Target, bacterial small ribosomal subunit protein bS16: MSVKIRLARRGKKNAPFYHIVVSDERQPRDSSFVELVGTYDVSSKEKRVVADKERIAYWLSKGAKPTETVSKLIKNI

Starting antibody Fv: VH: QVQLQQSDAELVKPGASVKISCKASGYDFTIYLMHWVKQKPEQGLEWIGYIDPYNGEAKYNEKFKGKATLTADKSSSTAYMQLNSLTSEDSAVYFCKMQSREYWGQGTTLTVSS VL: DIVMTQSQKFMSTSLGNRVSVTCKASQNVNYALAWFQQKPGQSPKTLIYSADSRHSGVPDRFTGSGSGTDFTLTINNVQSEDLAEYFCQQERSAPFTFGGGTKLEIK

Predicted starting complex, target first:
């Protein structure tokens, strides 16, 4: 299975904002991600990491590989 | 509740341009890509492209480059598709579709009549 | 471009039966596959996303299966309201192409 759970940057240089996405391991460009499963807003105090735990568990059961950064983010929630 | 409300049907002459709107409500408009899809009678569905409402970037199916222009207005939560140099081949129903959550607009029928 | 093929354009069945609509991709699309239902004069409705995940409000008699290149939408206990056309779409690589559709008739 060649699917990852990774960050996709959407924010500006001084206001980083990321989508947490499930995507194809090869050439994941544009809207090639399979599913949006959360957000990571570096500057947010209250909603820094918002994650859909059920959908993340589903993709982990399908063999999706979170990046190191995503692994740390979903561990802390 | 997520809703994508498209503008009314259009009847236009060949060579004209039209701008179809898709107003989003019930979610943060800037989070998800907005796709546009063409459906001709008795034919399948064709992906036209998407607009990223967060940064204004668009990506197009090569077949529709020059034909379609995709834009978005954050302040009104509305995506737009302009179709140029219309011919009878552009007569179709056009849909907007929200990425990831897979909600569809109700469709806008365009009739190009000579 | 990734070609999506629905080899059966028409299917006919009776109420209560089980039917399977197939969709084949010309290239591996992993799980990036959605199924839509479209009734005459209406917009498509999403049934299945991510190959096998039911969209909100979709009855559990609709199931999606498959990955890679071969996908199936199964409708158990077919109801009269299932008279519709069914489309697949791959969402892995632009252009995000659709299958040609399968029209389901209910006798």

The site runs across the target's strands and loops to a helix bearing Arg55, Tyr58, Trp59 and Lys62. The heavy chain starts out against Arg10, His19, Phe33 and Leu36, while the light chain covers Asp24, Glu35 and the helix. Antibody residues are labelled heavy or light and numbered sequentially along each chain; unlabelled residues belong to the target.

All structures and binding effects here are computed, and none has been tested experimentally. Each mutant is built on the current lead, initially the starting Fv, and compared with it.

## Mutant 1

Problem: What do heavy Tyr50Ala and light Tyr31Leu and Phe96Leu do?

Solution: Predicted binding is far worse, with no reliable pose. In the lead, light Tyr31 (CDR-L1) rests against Met1, Trp59 and Lys62, and heavy Tyr50 against Ser31. Removing three aromatic rings at once may sacrifice too much packing.

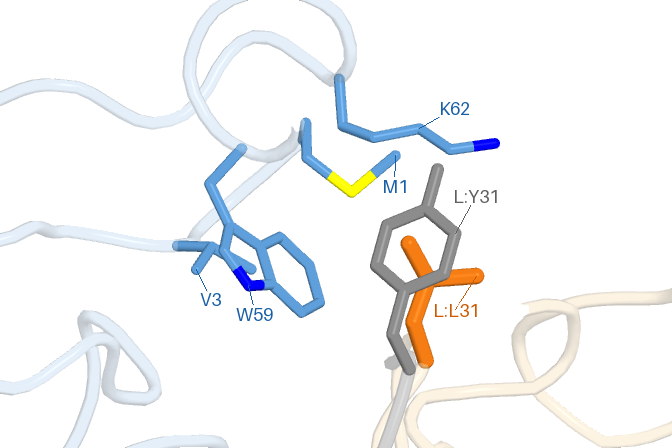
Light Tyr31Leu overlaid on the lead's pose near Met1, Trp59 and Lys62, with the old side chain gray, the new orange and target residues blue. Only one of the repeated predictions is pictured each time, with dashes for its possible hydrogen bonds; the text goes by what most predictions agree on, which may be fewer bonds.

## Mutant 2

Problem: How about heavy Asp52Tyr and Ser100Pro with light Asn30Val?

Solution: This mutant is predicted to bind better and becomes the current lead. Heavy Tyr52 (CDR-H2) trades a salt bridge to Arg10 for packing against Arg10, Phe17 and His19. Heavy Pro100 (CDR-H3) packs against Leu36 instead of hydrogen bonding to its backbone. Light Val30 gives up a hydrogen bond to Asp24 to nestle against Asp24 and Val34. Together they suggest that these patches favor nonpolar contact.

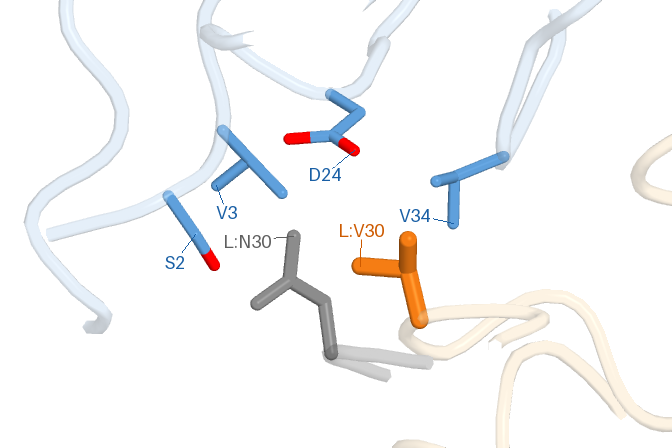
Light Asn30Val beside Asp24 and Val34.

## Mutant 3

Problem: What follows from heavy Ile31Trp and Pro100Asp plus light Ser93Asn?

Solution: The model predicts much worse binding and cannot place the antibody confidently. Tryptophan may crowd the spot where heavy Ile31 (CDR-H1) meets Thr39, and aspartate would put a charge against greasy Leu36.

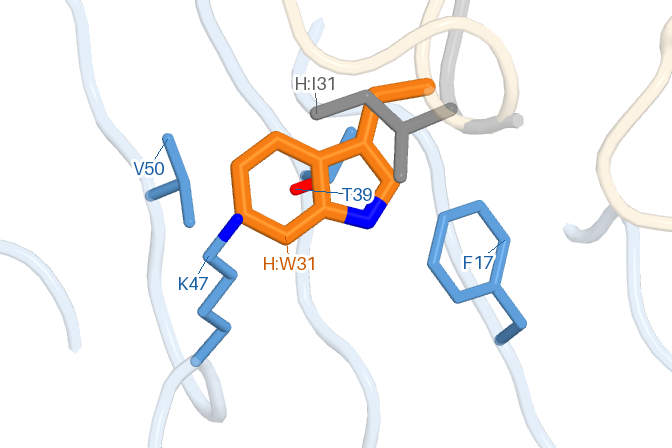
Heavy Ile31Trp overlaid on the lead's pose near Thr39 and Val50.

## Mutant 4

Problem: How does the Fv fare with heavy Tyr32Asp and light Tyr49Asn and Asp52Tyr?

Solution: Far worse, by prediction, and the pose is uncertain. Light Asp52 (CDR-L2) had paired with Lys62 and hydrogen bonded to Tyr58, and tyrosine cannot replace its charge. The mutations also remove rings lying on Leu36 and Arg55, the latter from framework residue light Tyr49.

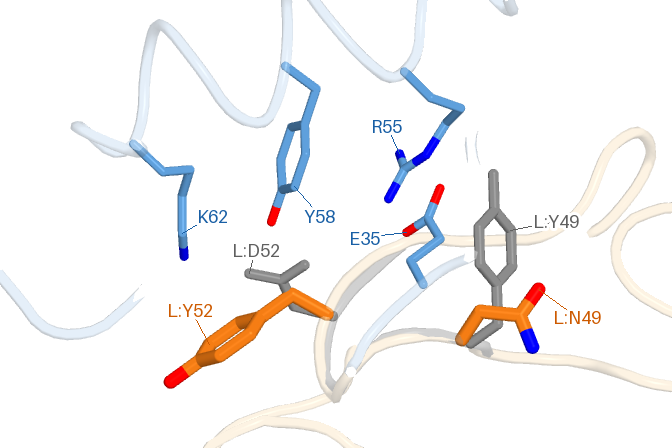
Light Asp52Tyr and Tyr49Asn overlaid on the lead's pose near Arg55, Tyr58 and Lys62.

## Mutant 5

Problem: What happens with heavy Ile31Phe and Tyr54Thr and light Ser93Arg?

Solution: Binding is predicted to be worse. Heavy Phe31 reaches Val50 but loses the backbone hydrogen bond to His19, and heavy Thr54 (CDR-H2) only grazes Phe17, where tyrosine packed. These losses may outweigh the added reach.

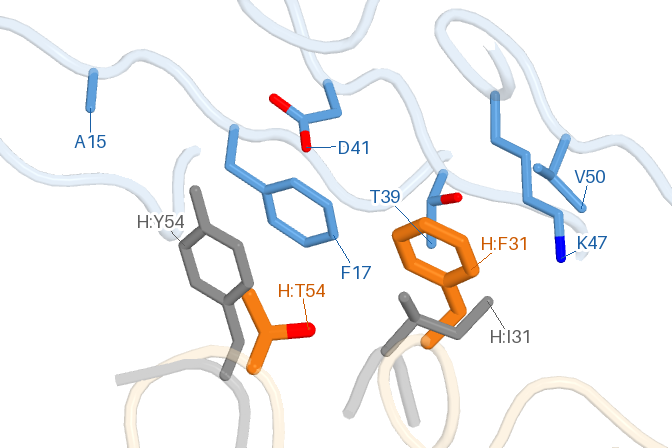
Heavy Ile31Phe and Tyr54Thr near Phe17, Thr39 and Val50.

## Mutant 6

Problem: What about heavy Ile31Thr and Met34Ile with light Val30Leu?

Solution: Predicted binding falls sharply, and no dependable pose emerges. Threonine offers Thr39 less nonpolar surface, and leucine may fit poorly between Asp24 and Val34. Heavy Met34 had no steady target contact, so any effect there is probably indirect.

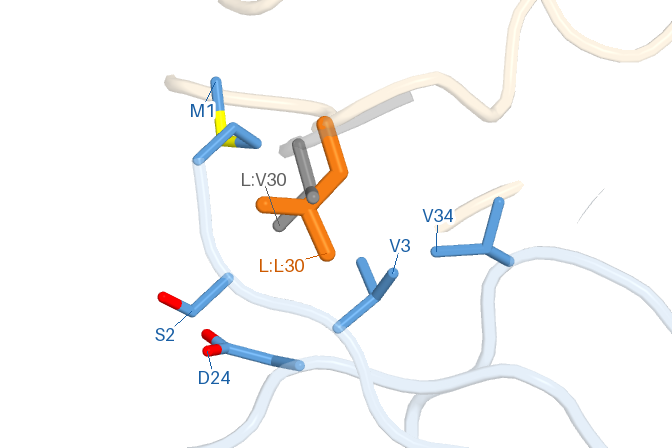
Light Val30Leu near Asp24 and Val34.

## Mutant 7

Problem: What comes of heavy Tyr54Arg and Arg101Lys plus light Glu91Ser?

Solution: The prediction is better binding, making this the current lead. Heavy Arg54 still lies against Phe17 and adds a salt bridge to Asp41, a plausible source of the gain. Heavy Lys101 (CDR-H3) preserves the bridge to the target's Asp52, while light Ser91 (CDR-L3) brushes Phe33 and Val34.

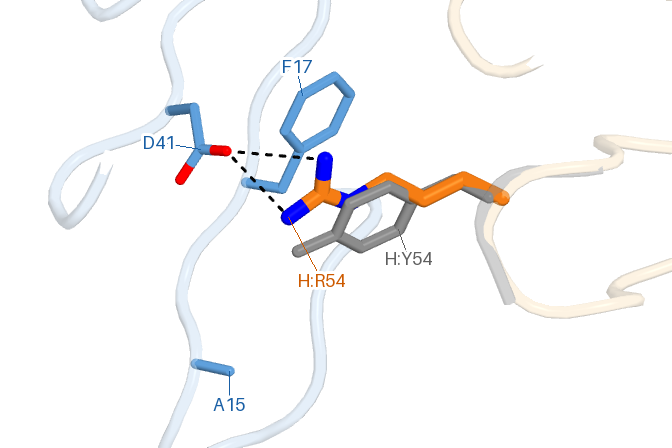
Heavy Tyr54Arg with Phe17 and Asp41.

## Mutant 8

Problem: How do heavy Tyr32Val and light Ala32Trp and Asp52Leu play out?

Solution: They are predicted to bind far worse, without a trustworthy pose. Light Ala32 (CDR-L1) sits against Val34, probably leaving no room for tryptophan. The charge partner of Lys62 also disappears again, as does the ring on Leu36.

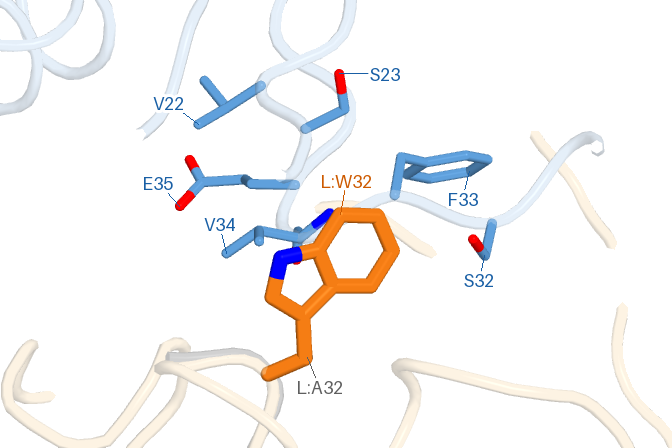
Light Ala32Trp overlaid on the lead's pose near Phe33, Val34 and Glu35.

## Mutant 9

Problem: What is the effect of heavy Tyr50Trp with light Ala32Ser and Ser91Tyr?

Solution: Modelled binding gets worse. Light Ser32 and light Tyr91 hydrogen bond to the backbone of Phe33 and Val34, respectively, but light positions 30 and 32 stop packing against Val34. Heavy Trp50 finds no stable contact. New hydrogen bonds must repay the cost of displacing water, and these may not.

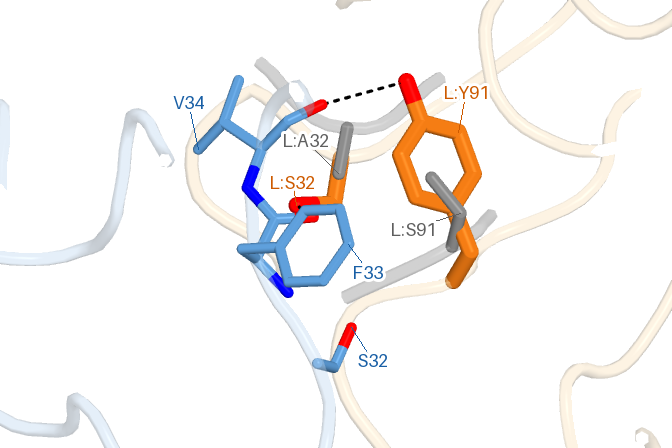
Light Ser91Tyr and Ala32Ser beside Phe33 and Val34.

## Mutant 10

Problem: Where do heavy Asp28Glu and Tyr50Asp and light Ser91Gly take the design?

Solution: Toward worse predicted binding. Heavy Asp28 formed a salt bridge with Lys47, which the longer glutamate hardly reaches, so geometry seems to matter as well as charge. The other two positions had only glancing contacts.

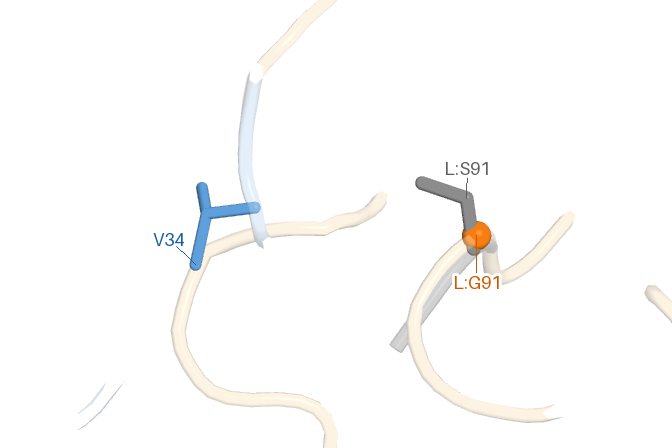
Light Ser91Gly near Val34.

## Mutant 11

Problem: What do heavy Tyr32Phe and light Ala32Asn and Ser53Asp bring?

Solution: Much worse binding is predicted, and the placement is unreliable. Asparagine puts a larger, polar group against Val34. Light Ser53 (CDR-L2) had hydrogen bonded to Arg55; aspartate might pair with that arginine, but nearby Glu35 could repel it.

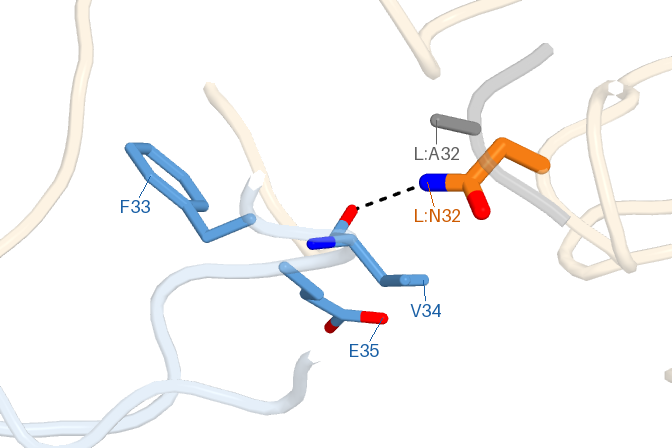
Light Ala32Asn near Phe33, Val34 and Glu35.

## Mutant 12

Problem: How does the Fv respond to heavy Ile31Arg and Asn55Val with light Arg92Met?

Solution: It is predicted to bind better and takes over as the current lead. Heavy Arg31 keeps the His19 backbone bond, hydrogen bonds to Thr39 and stretches to Val50, despite the like charge of Lys47. Its long stem and polar tip seem to suit this mixed surface. Light Met92 (CDR-L3) exchanges a salt bridge with Asp24 for packing on Val34, and heavy Val55 gives up a hydrogen bond to Arg10's backbone.

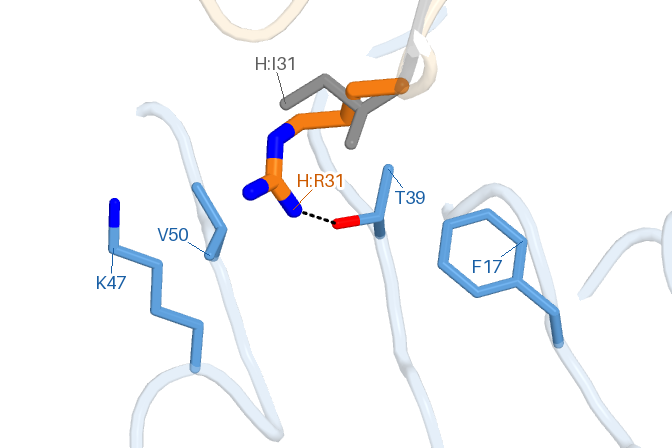
Heavy Ile31Arg among Thr39, Lys47 and Val50.

## Mutant 13

Problem: What results from heavy Tyr32Gly and Tyr50His plus light Phe96Tyr?

Solution: Predicted binding improves, and this becomes the current lead. The mutated residues explain little: heavy Gly32 loses tyrosine's packing on Leu36 and Thr39, and the other two make little or no contact. Glycine may let CDR-H1 settle differently, since heavy Leu33 shifts from His19 to Phe33. Heavy Tyr52 also leaves Phe17 and gains a hydrogen bond to Arg10.

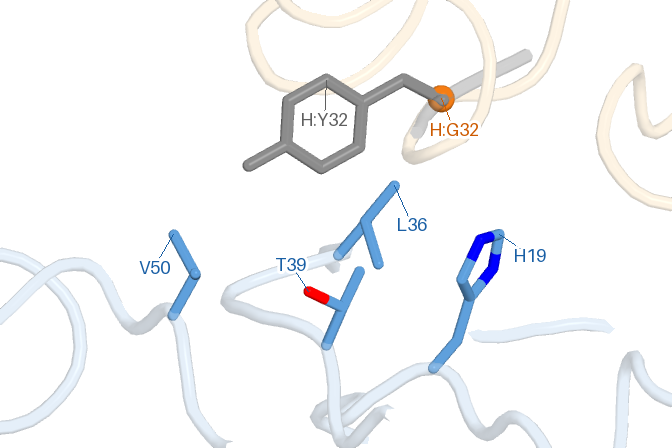
Heavy Tyr32Gly near His19, Leu36 and Thr39.

## Mutant 14

Problem: What about heavy Arg31Thr and Tyr52Asp with light Val30Tyr?

Solution: This combination is predicted to bind far worse. Heavy Thr31 loses arginine's hydrogen bonds to His19, Thr39 and the Lys47 backbone. Heavy Asp52 regains the Arg10 salt bridge but forfeits packing, and light Tyr30 adds a hydrogen bond to Asp24. The polar gains apparently cannot cover the losses.

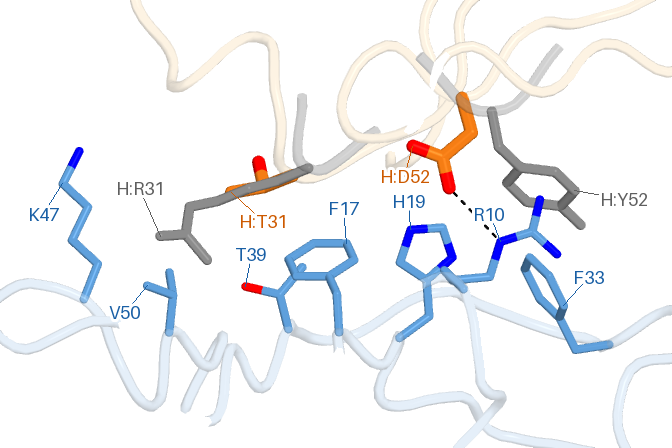
Heavy Arg31Thr and Tyr52Asp near Arg10, His19 and Thr39.

## Mutant 15

Problem: How do heavy Arg31His and light Ser50Asn and Ser53Thr compare?

Solution: Far worse, in the model. Heavy His31 retains the bonds to His19 and Thr39 but falls short of Val50 and Lys47. Both CDR-L2 replacements keep their hydrogen bonds, though light Tyr49 loses its bond to Arg55. So much survives that the contacts only partly explain the drop.

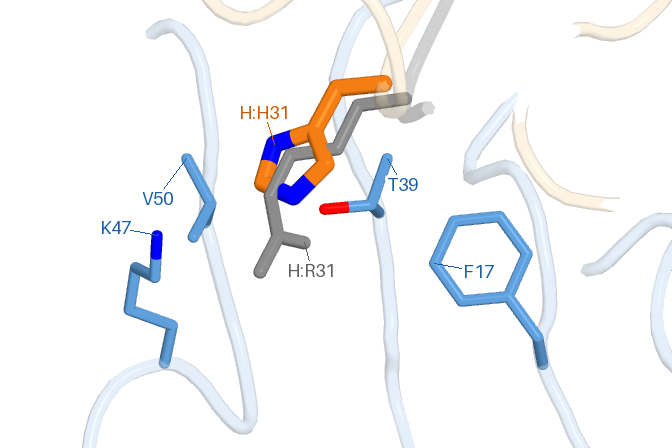
Heavy Arg31His near Thr39, Lys47 and Val50.

## Mutant 16

Problem: What happens with light Ser50Ala, Ser91His and Tyr96Ser?

Solution: Predicted binding is about unchanged, so the current lead stays. Light Ala50 remains against Trp59 but loses the hydrogen bond to Glu35, while light His91 bonds to the backbone of Phe33 and Val34. These changes may cancel, and light Tyr96 had little contact to lose.

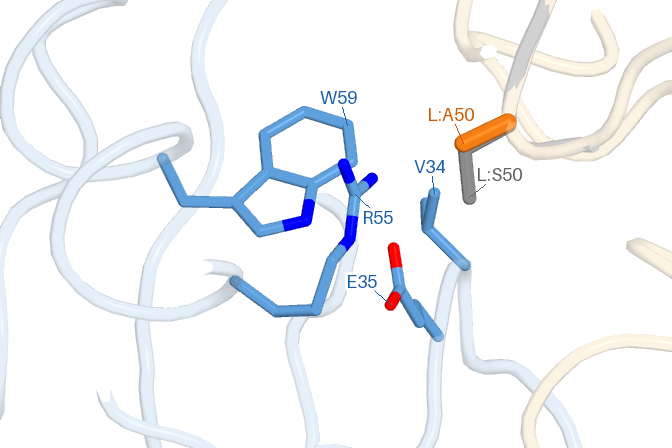
Light Ser50Ala near Glu35 and Trp59.

## Mutant 17

Problem: What do heavy Arg31Ile and light Asn28Trp and Ser50Tyr do?

Solution: The mutant is predicted to bind much worse. Heavy Ile31 gives up Val50 and the hydrogen bonds to Thr39 and Lys47, and light Trp28 loses asparagine's contact with Met1. Light Tyr50 gains contact with Val34 but drops the Glu35 hydrogen bond, and its bulk may displace light Tyr49, which leaves Glu35.

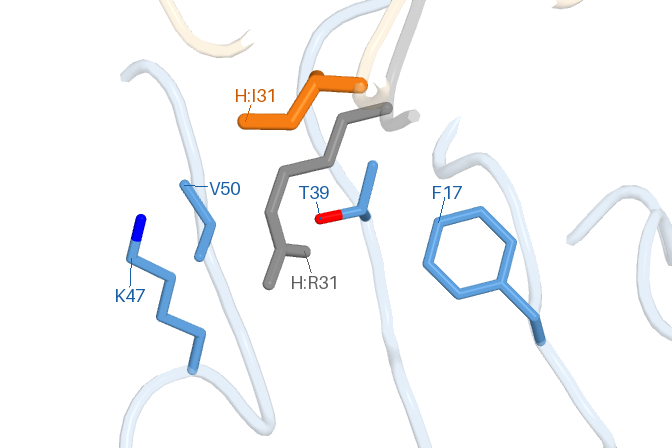
Heavy Arg31Ile near Thr39, Lys47 and Val50.

## The final design

Mutant 13 is the best overall, carrying the mutations of mutants 2, 7, 12 and 13. It has a confidently modelled interface and is predicted to bind far better than the start.

Final sequence: VH: QVQLQQSDAELVKPGASVKISCKASGYDFTRGLMHWVKQKPEQGLEWIGHIYPRVGEAKYNEKFKGKATLTADKSSSTAYMQLNSLTSEDSAVYFCKMQPKEYWGQGTTLTVSS VL: DIVMTQSQKFMSTSLGNRVSVTCKASQNVVYALAWFQQKPGQSPKTLIYSADSRHSGVPDRFTGSGSGTDFTLTINNVQSEDLAEYFCQQSMSAPYTFGGGTKLEIK

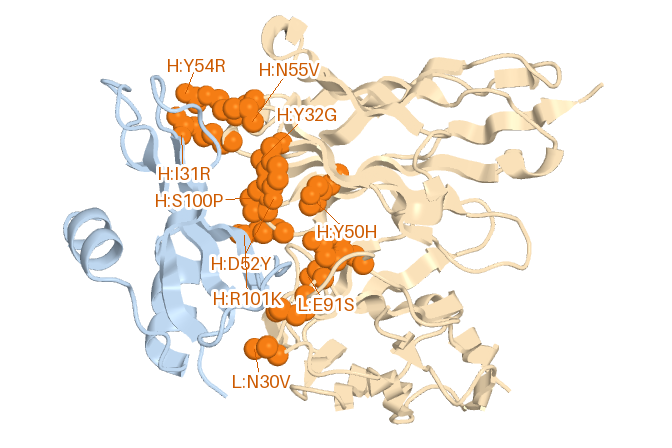
The final complex, with the target pale blue, the Fv pale orange and side chains that differ from the start as orange spheres.

## What bS16 wants

Mutations always came in groups, so each preference is an inference. On the heavy chain, the predictions favor long side chains that both pack and make polar contacts: heavy Arg31 along Thr39 and Val50, heavy Tyr52 on Arg10 and His19, and heavy Arg54 between Phe17 and Asp41. They also favor heavy Pro100 against Leu36 and a positive charge at heavy 101 for the target's Asp52.

On the light chain, they favor compact nonpolar residues at positions 30 and 32, near Asp24 and Val34, and small ones at 50 and 53, facing Glu35 and Arg55. Light Tyr31 and Tyr49 supply rings against the helix, and light Asp52 answers Lys62.

The changes to avoid, by these predictions, are replacing heavy Arg31 with something shorter, enlarging light Val30 or Ala32, and removing the charge of light Asp52. An extra hydrogen bond or salt bridge is no assurance of better predicted binding, especially when packing is lost with it.